# Designing a nanobody against rat glutathione S-transferase alpha-4

Target, the protein's C-terminal domain: DLKERVRIDMYADGTQDLMMMIIGAPFKAPQEKEESLALAVKRAKNRYFPVFEKILKDHGEAFLVGNQLSWADIQLLEAILMVEEVSAPVLSDFPLLQAFKTRISNIPTIKKFLQPGSQRKPPP

Starting nanobody: QVQLVESGGGMVQPGGSLRLSCAASGFTSIIRYMSWVRRAPGKGPEWVSVIWPLLGSTSYADSVEGRFTISRDNAKNTLYLQMNSLKPEDTALYYCARWYYLGGRLEVYWGQGTQVTVSS

Structure prediction before any mutation:
């Protein structure tokens, strides 16, 4: 469905704004850093993740678009992982997103990037 | 130990080009979530560019979009910033930075920086 693909692409692009807020936060004054991180988590939980949870529920497939991995799945995974670094329980109300994260993370090429010792974890 | 070493800075005329490099060592993995950040004289740090590890896509601050290009070489554990059409306002100490999460806090490792000066 072309209209649904456009909608999914629009929301996936929007999650890049969350990632930019998080990337930029360490360079703000301490009060602004915490406010920016809190806002990013709030937008994820209230605006983006509910939409994707419903898309996954309504779609009933393993992927956001069609039955194959697409850039939208990867963008959403990137956003989820980045927001979780700020707020570990962020997916607590989103069971389909929890399953999605696990499913996409275990695709071999992506799993390789997520192995222990990656930049997703602090250096020893 | 974790080390990030920037190089490639220098003095250049307006409109000129420079290519910055960041060699990363002491990590147990390929470069991920690394970014370029700059600090102009008398100002706080400004995020410049990031390359997203899973997508390979790039994002830029509005002030540099269209002029700067970030790239990486995972085999060499090196991040690059190609800077074209340089302007005096690009004068800054340029750092590469790596984000990580420690004890409930988002932290940043910094290199020593490489100076870029754009002047007539």
């Amino acid at each position: 469905d072309l209209k649904e693909r456009v909608r999914i692409d629009m929301y996936a692009d929007g999650t890049q704004d969350l990632m930019m807020m998080i990337i930029g936060a360490p360079f703000k004054a301490p009060q602004e850093k915490e406010e920016s991180l809190a806002l990013a988590v709030k937008r994820a939980k209230n605006r983006y993740f509910p939409v994707f949870e419903k898309i996954l529920k309504d779609h009933g497939e393993a992927f956001l678009v069609g039955n194959q991995l697409s850039w939208a799945d990867i963008q959403l995974l990137e956003a989820i992982l980045m927001v979780e670094e700020v707020s570990a329980p962020v997916l607590s109300d989103f069971p389909l997103l929890q399953a999605f994260k696990t499913r996409i993370s275990n695709i071999p090429t992506i799993k390789k990037f997520l192995q222990p010792g990656s930049q997703r974890k602090p250096p020893p | 130990q974790v080390q990030l070493v920037e190089s490639g800075g220098g003095m250049v005329q307006p409109g000129g080009s420079l290519r910055l490099s960041c060699a990363a060592s002491g990590f147990t993995s390929i470069i991920r979530y690394m970014s370029w950040v700059r600090r102009a004289p008398g100002k706080g740090p400004e995020w410049v560019s990031v390359i997203w590890p899973l997508l390979g896509s790039t994002s830029y601050a509005d002030s540099v979009e269209g002029r700067f290009t970030i790239s990486r070489d995972n085999a060499k554990n090196t991040l690059y910033l190609q800077m074209n059409s340089l302007k005096p306002e690009d004068t800054a100490l340029y750092y590469c930075a790596r984000w990580y999460y420690l004890g409930g806090r988002l932290e940043v490792y910094w290199g020593q920086g490489t100076q870029v000066t754009v002047s007539s």

The site is largely helical. Target M19, M20, I23 and M82 form a hydrophobic patch that extends to loop residues P26 and F27. Target W71, I74 and F113 offer further nonpolar surface, while target D13, E78 and E85 supply negative charge. The nanobody meets the helices mainly with CDR2 and covers the loop with CDR3 and its framework.

All structures and outcomes here are computed predictions rather than laboratory measurements. Numbering is sequential along each chain, not an antibody scheme, and residues are the binder's unless identified as the target's.

## CDR2 and the target's helices

Problem: W52 lies against target M19, M20, I23 and M82, while S57 only grazes target Q16. What do W52F and S57R do together?

Solution: They bring a large predicted gain and are carried forward. The pose shifts, and F52 keeps the old partners while adding target Q16 and E78. R57 forms a salt bridge with target D13 and a hydrogen bond to target Q75. Arginine's reach and charge plausibly help, though neither substitution is tested alone.

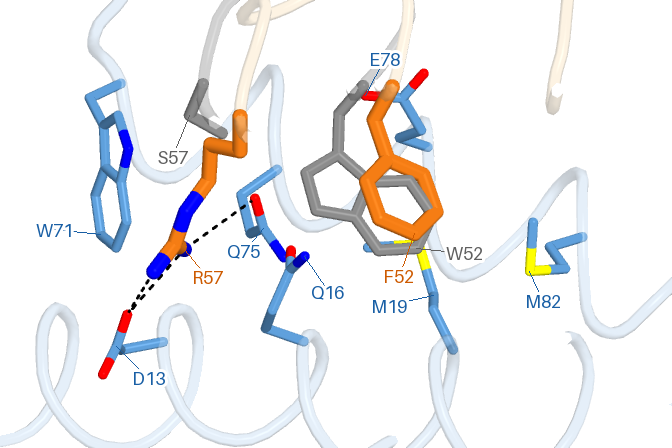
W52F and S57R, with old side chains gray, new ones orange and target residues, including D13, M19 and Q75, blue. Throughout, dashed lines are the polar contacts of just the one model drawn; a bond that most other predictions lack is treated as absent in the text.

Problem: L54 contacts target I74, L77, E78 and F113, whereas Y100 has no steady partner. How does a variant with L54D and Y100N fare?

Solution: It ranks far worse, and no reliable pose emerges. Aspartate probably suits neither the nonpolar surroundings nor the negative charge of target E78, although Y100N may contribute.

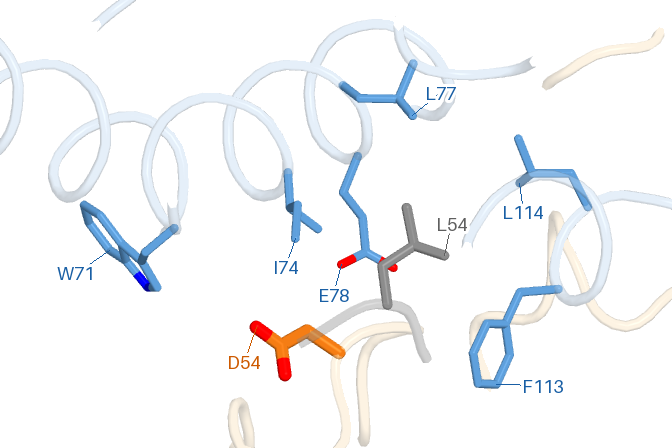
L54D, overlaid on the earlier design's pose, near target I74, L77, E78 and F113.

Problem: I30 touches target F113, R57 engages target D13, Q16 and Q75, and L106 rests on target P26. What follows from I30S, R57G and L106A?

Solution: Computed binding goes down sharply, and the pose moves. A106 still meets target P26, but S30 and G57 hardly reach the target. Losing the salt bridge and a hydrophobic contact together is a likely cause.

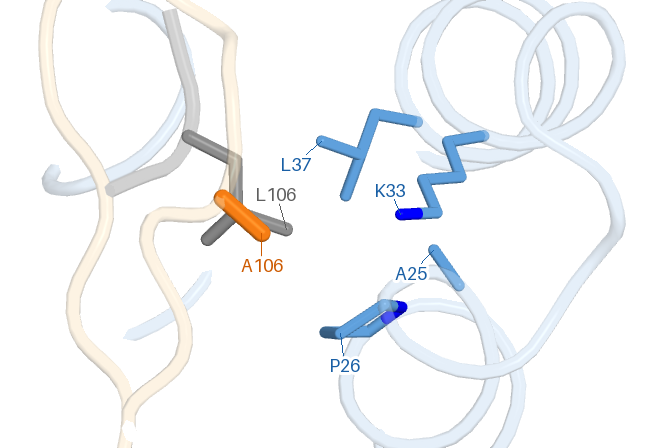
L106A beside target P26, K33 and L37.

Problem: I30 meets target F113, P53 meets target E78, and L54 lies among target I74, L77 and F113, its backbone hydrogen-bonded to target E78. What is the effect of I30V, P53A and L54W?

Solution: The variant ranks worse. V30 keeps its partner, while A53 has none. W54 adds target I110 and L114 but loses the hydrogen bond. The bulky ring may displace CDR2 from target E78, which now pairs with R32.

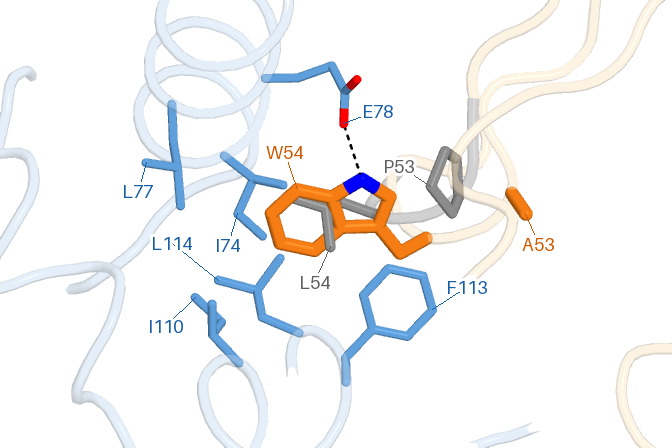
L54W and P53A near target E78, I110, F113 and L114.

Problem: L55 sits against target W71, I74 and Q75. What does L55F do on its own?

Solution: It causes a large predicted loss, leaving the nanobody's placement uncertain. Both side chains are hydrophobic, so the likely difficulty is shape: a rigid ring may not fit where leucine does.

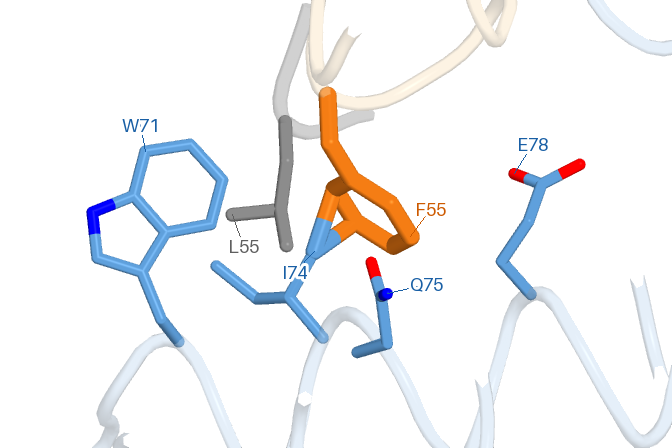
L55F beside target W71, I74 and Q75.

Problem: F52 covers the hydrophobic patch around target M19, and R57 bonds with target D13 and Q75. Where does a variant with F52Y and R57F rank?

Solution: Far below the best design so far, with no dependable pose. Tyrosine brings a hydroxyl to a mostly nonpolar surface, and phenylalanine cannot form arginine's salt bridge. Either could be responsible.

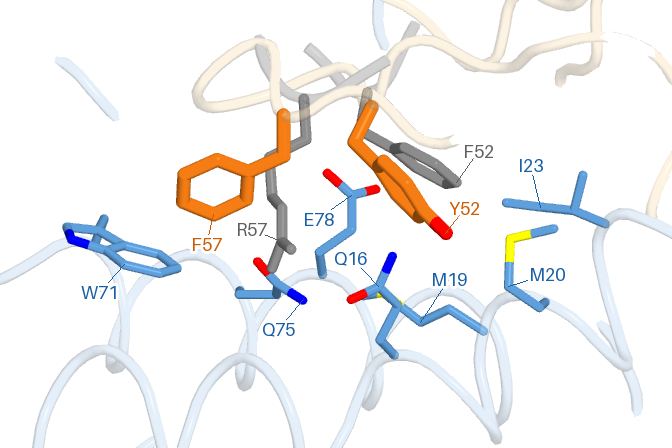
F52Y and R57F with target Q16, M19, M20 and Q75.

Problem: L55 touches target W71, I74 and Q75, R57 pairs with target D13, and Y101 lies on target E85 and V86. What happens with L55G, R57F and Y101F?

Solution: Computed binding goes down. F57 settles on target Q16 and M20, and F101 adds target I22, but G55 only brushes the surface. The new packing probably cannot repay the missing leucine and salt bridge.

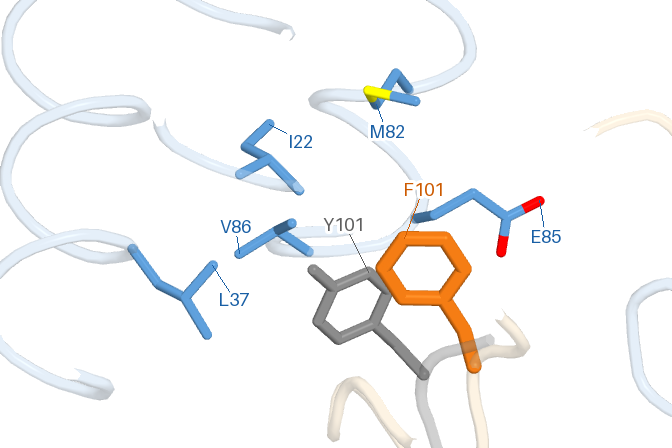
Y101F near target I22, E85 and V86.

Problem: The best design so far has L55 against target W71, I74 and Q75. How does L55Y compare?

Solution: It is expected to reduce affinity greatly, and it yields no trustworthy pose. Tyrosine behaves like phenylalanine here, which points to the ring rather than the hydroxyl as the obstacle.

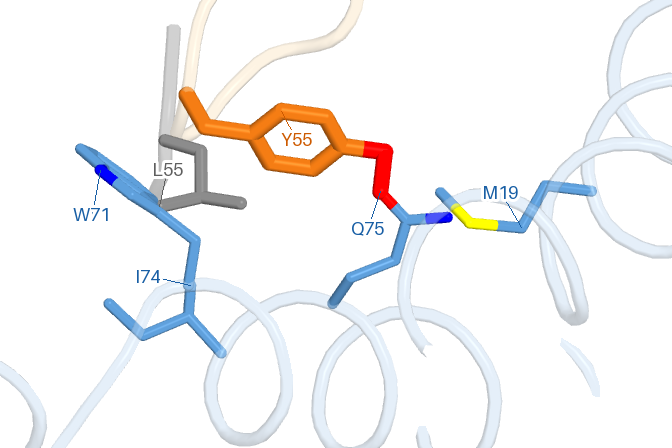
L55Y beside target M19, W71, I74 and Q75.

## The rim and core of the interface

Problem: In CDR1, S29 hydrogen-bonds to the backbone of target K112 and Q115. What does S29N do?

Solution: The ranking is about the same, and S29 stays. N29 merely skims those two residues, suggesting that these peripheral bonds are worth little, perhaps because water can replace them.

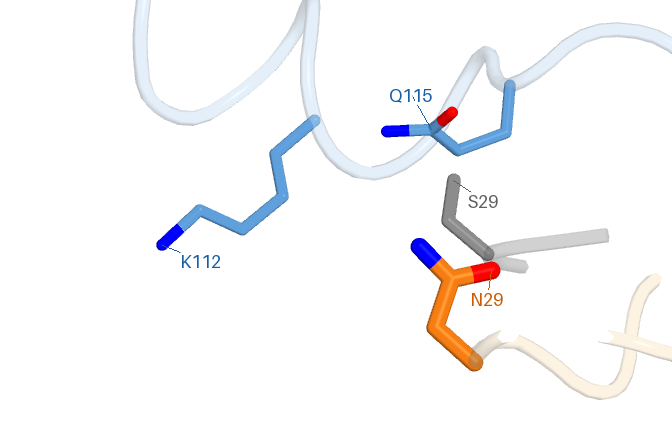
S29N with target K112 and Q115.

Problem: I30 touches target F113, Y100 has no consistent contact, and Y109 rests on target P123. What comes of I30V, Y100F and Y109R?

Solution: Computed binding is essentially unchanged, and none is kept. V30 preserves its contact, while F100 and R109 have no steady partners. Packing against target P123 appears dispensable.

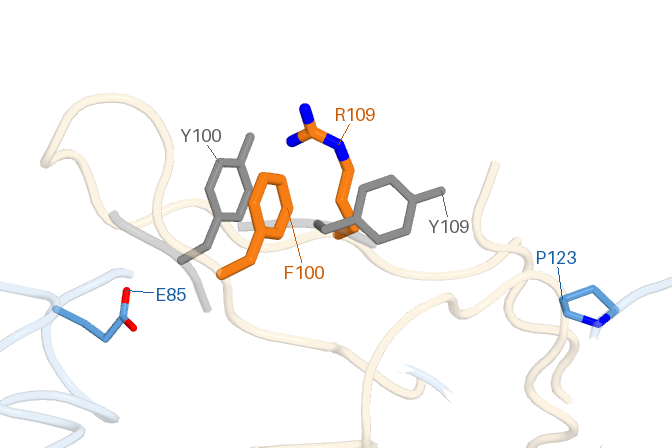
Y100F and Y109R with target E85 and P123.

Problem: F52 occupies the hydrophobic patch, L55 meets target W71, I74 and Q75, and L106 touches target P26. How do F52Y, L55Q and L106W fare together?

Solution: The variant ranks far worse and cannot be placed with confidence. Added polarity at two packing positions could explain this, as could the bulk of W106.

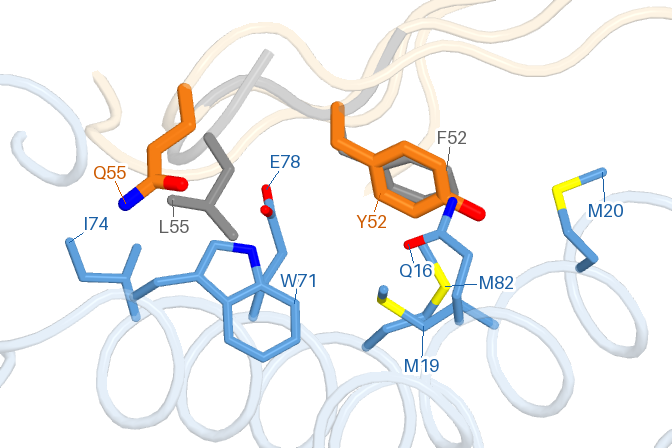
F52Y and L55Q, overlaid on the earlier design's pose, near target M19, M20, W71 and I74.

Problem: P53 contacts target E78, Y101 contacts target E85 and V86, and R105 has no steady partner. What results from P53L, Y101F and R105N?

Solution: A predicted gain, so all three join the best design so far. In a shifted pose, L53 reaches target F113 and I30 meets target Q115 and P116. F101 keeps the same partners, and N105 has none. New hydrophobic packing or release of proline's backbone constraint may help, but the credit cannot be divided.

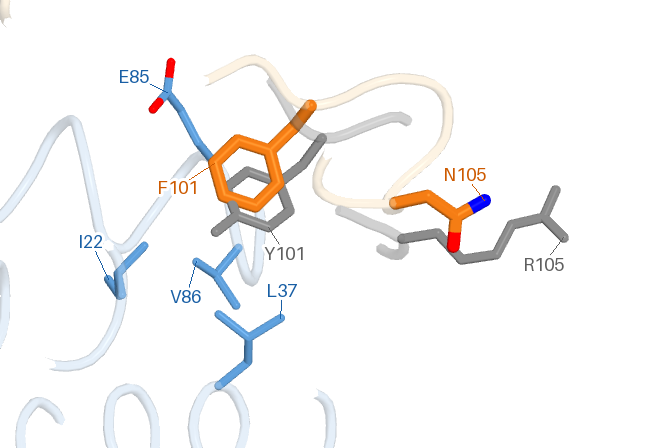
Y101F and R105N with target I22, L37, E85 and V86.

Problem: I30 now touches target Q115 and P116, L55 meets target W71, I74 and Q75, and R57 bonds with target D13 and Q75. What do I30S, L55G and R57T do?

Solution: Computed binding falls steeply. S30 hydrogen-bonds to the backbone of target F113, and T57 retains a bond to target Q75. However, the salt bridge and most packing at position 55 vanish, and the hydrogen bonds apparently do not compensate.

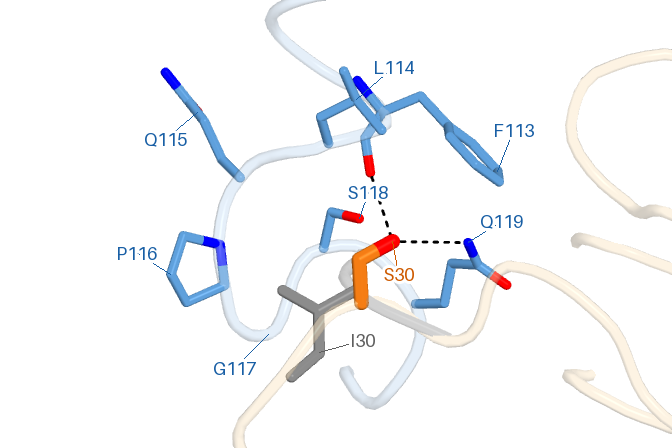
I30S near target F113, L114, Q115 and P116.

## The surface around target I23 and E85

Problem: Y33 lies against target I23 and M82 and hydrogen-bonds to target E85. What is the effect of Y33I?

Solution: It is expected to reduce affinity. I33 keeps both nonpolar contacts but cannot make the hydrogen bond, and W99 loses its own bond to the backbone of target I23. Tyrosine seems to suit this boundary by serving hydrophobic and acidic partners at once.

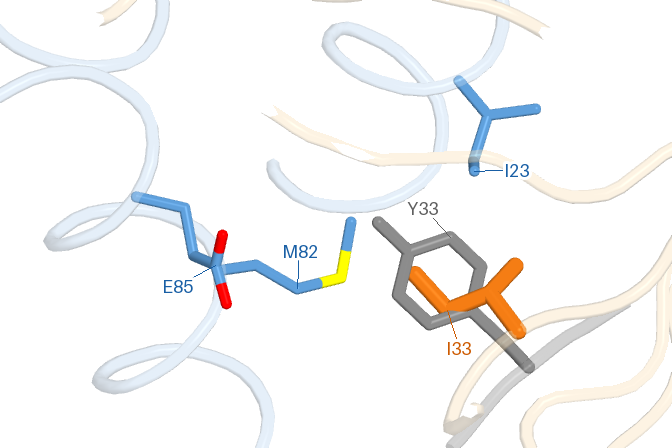
Y33I beside target I23, M82 and E85.

Problem: W99 covers target I23, P26 and F27 and hydrogen-bonds to the backbone of target I23. How does W99Y fare?

Solution: It ranks better and is carried forward. Y99 preserves all those interactions, while R32 gains a salt bridge with target E78 and V50 reaches target I23. A few other contacts lapse. The smaller ring may let its neighbors settle more favorably, though its own contacts do not explain the gain.

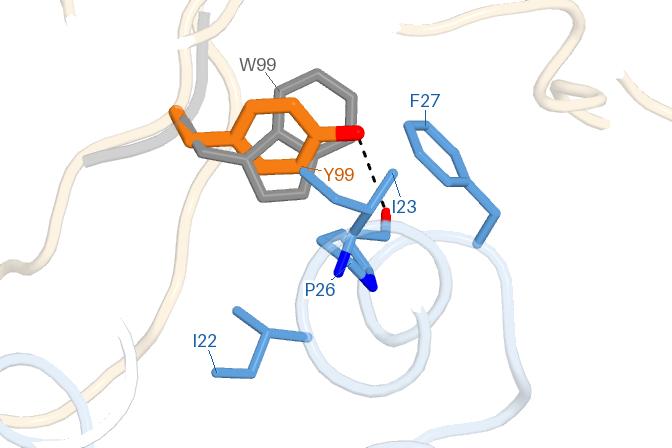
W99Y with target I22, I23, P26 and F27.

Problem: Y99 packs against and hydrogen-bonds to target I23, and F101 rests on target E85 and V86. What follows from Y99M and F101H?

Solution: The result is a predicted loss. M99 keeps the packing without the hydrogen bond. H101 gains a bond to the backbone of target E85, while Y33 loses its bond to that residue. Position 99 may need an aromatic hydrogen-bond donor, although F101H could share the blame.

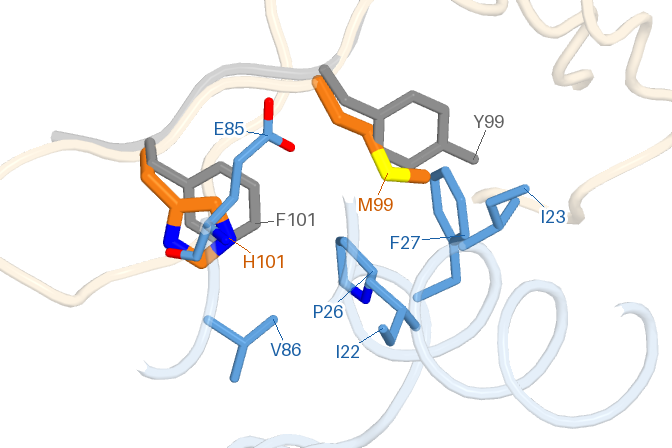
Y99M and F101H near target I23, F27, E85 and V86.

Problem: F52 contacts target Q16, M19, M20, I23 and M82, and F101 contacts target E85 and V86. Where do F52W and F101I leave the ranking?

Solution: About level, so neither is adopted. W52 adds target E78, while I101 touches only target E85. Both positions seem to tolerate these hydrophobic alternatives, unless opposing effects cancel.

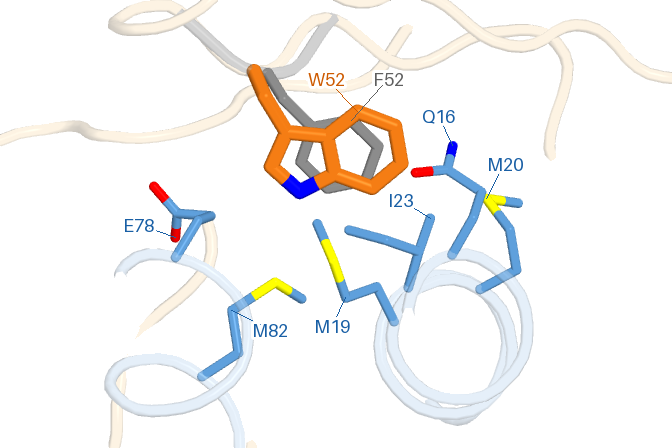
F52W among target M19, M20, I23, E78 and M82.

Problem: I30 now meets target F113 and L114, F52 spans the hydrophobic patch, and L55 touches target W71, I74 and Q75. What happens with I30S, F52Y and L55G?

Solution: Computed binding goes down. S30 and G55 make only glancing contact, Y52 retains just target M19 and I23, and R57 loses its bond to target Q75. Thinner packing across these positions is the likely reason.

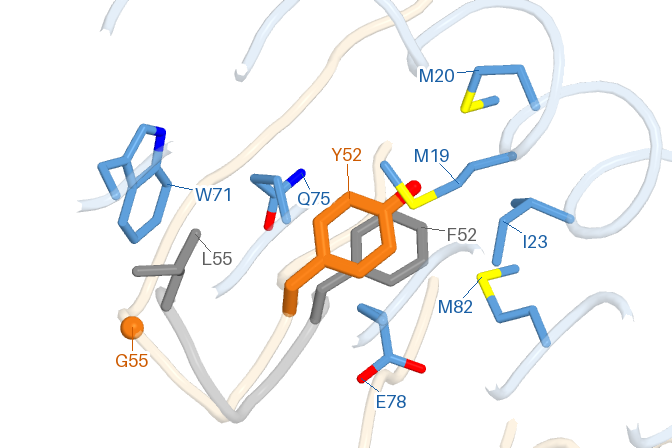
F52Y and L55G near target M19, I23, W71 and Q75.

## The whole interface

The best design overall carries W52F, P53L, S57R, W99Y, Y101F and R105N. It ranks far better than the starting nanobody, and its interface is predicted with confidence.

Final sequence: QVQLVESGGGMVQPGGSLRLSCAASGFTSIIRYMSWVRRAPGKGPEWVSVIFLLLGRTSYADSVEGRFTISRDNAKNTLYLQMNSLKPEDTALYYCARYYFLGGNLEVYWGQGTQVTVSS

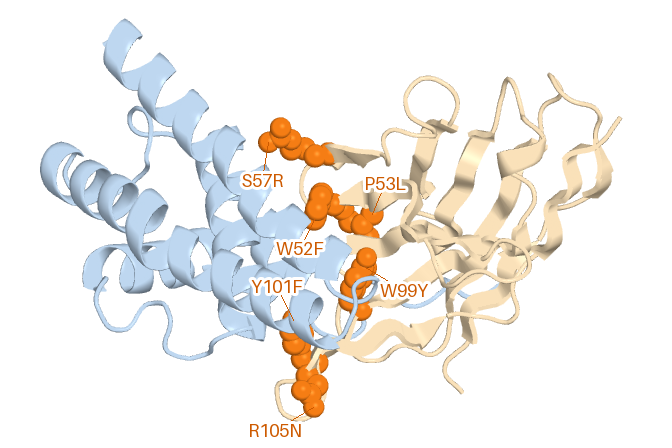
The final complex, with the target pale blue, the binder pale orange and side chains that differ from the start as orange spheres.

The predictions favor a closely fitted hydrophobic center. That means phenylalanine or tryptophan at binder position 52, over the target's methionines, and leucines at 53, 54 and 55 against target W71, I74 and F113. Framework V37, P45, W47 and W110 surround target F27, though they are never varied.

Around this center, the predictions favor side chains that match the target's polar groups: arginine at 57 for target D13 and Q75, tyrosine at 33 for target E85, and tyrosine at 99 for the backbone of target I23. Binder positions 29, 100 and 109 appear more forgiving.

The clearest things to avoid, from single substitutions, are phenylalanine or tyrosine at 55 and isoleucine at 33. Combined substitutions also argue, less directly, against tyrosine at 52, aspartate or tryptophan at 54, glycine or glutamine at 55, and giving up arginine at 57.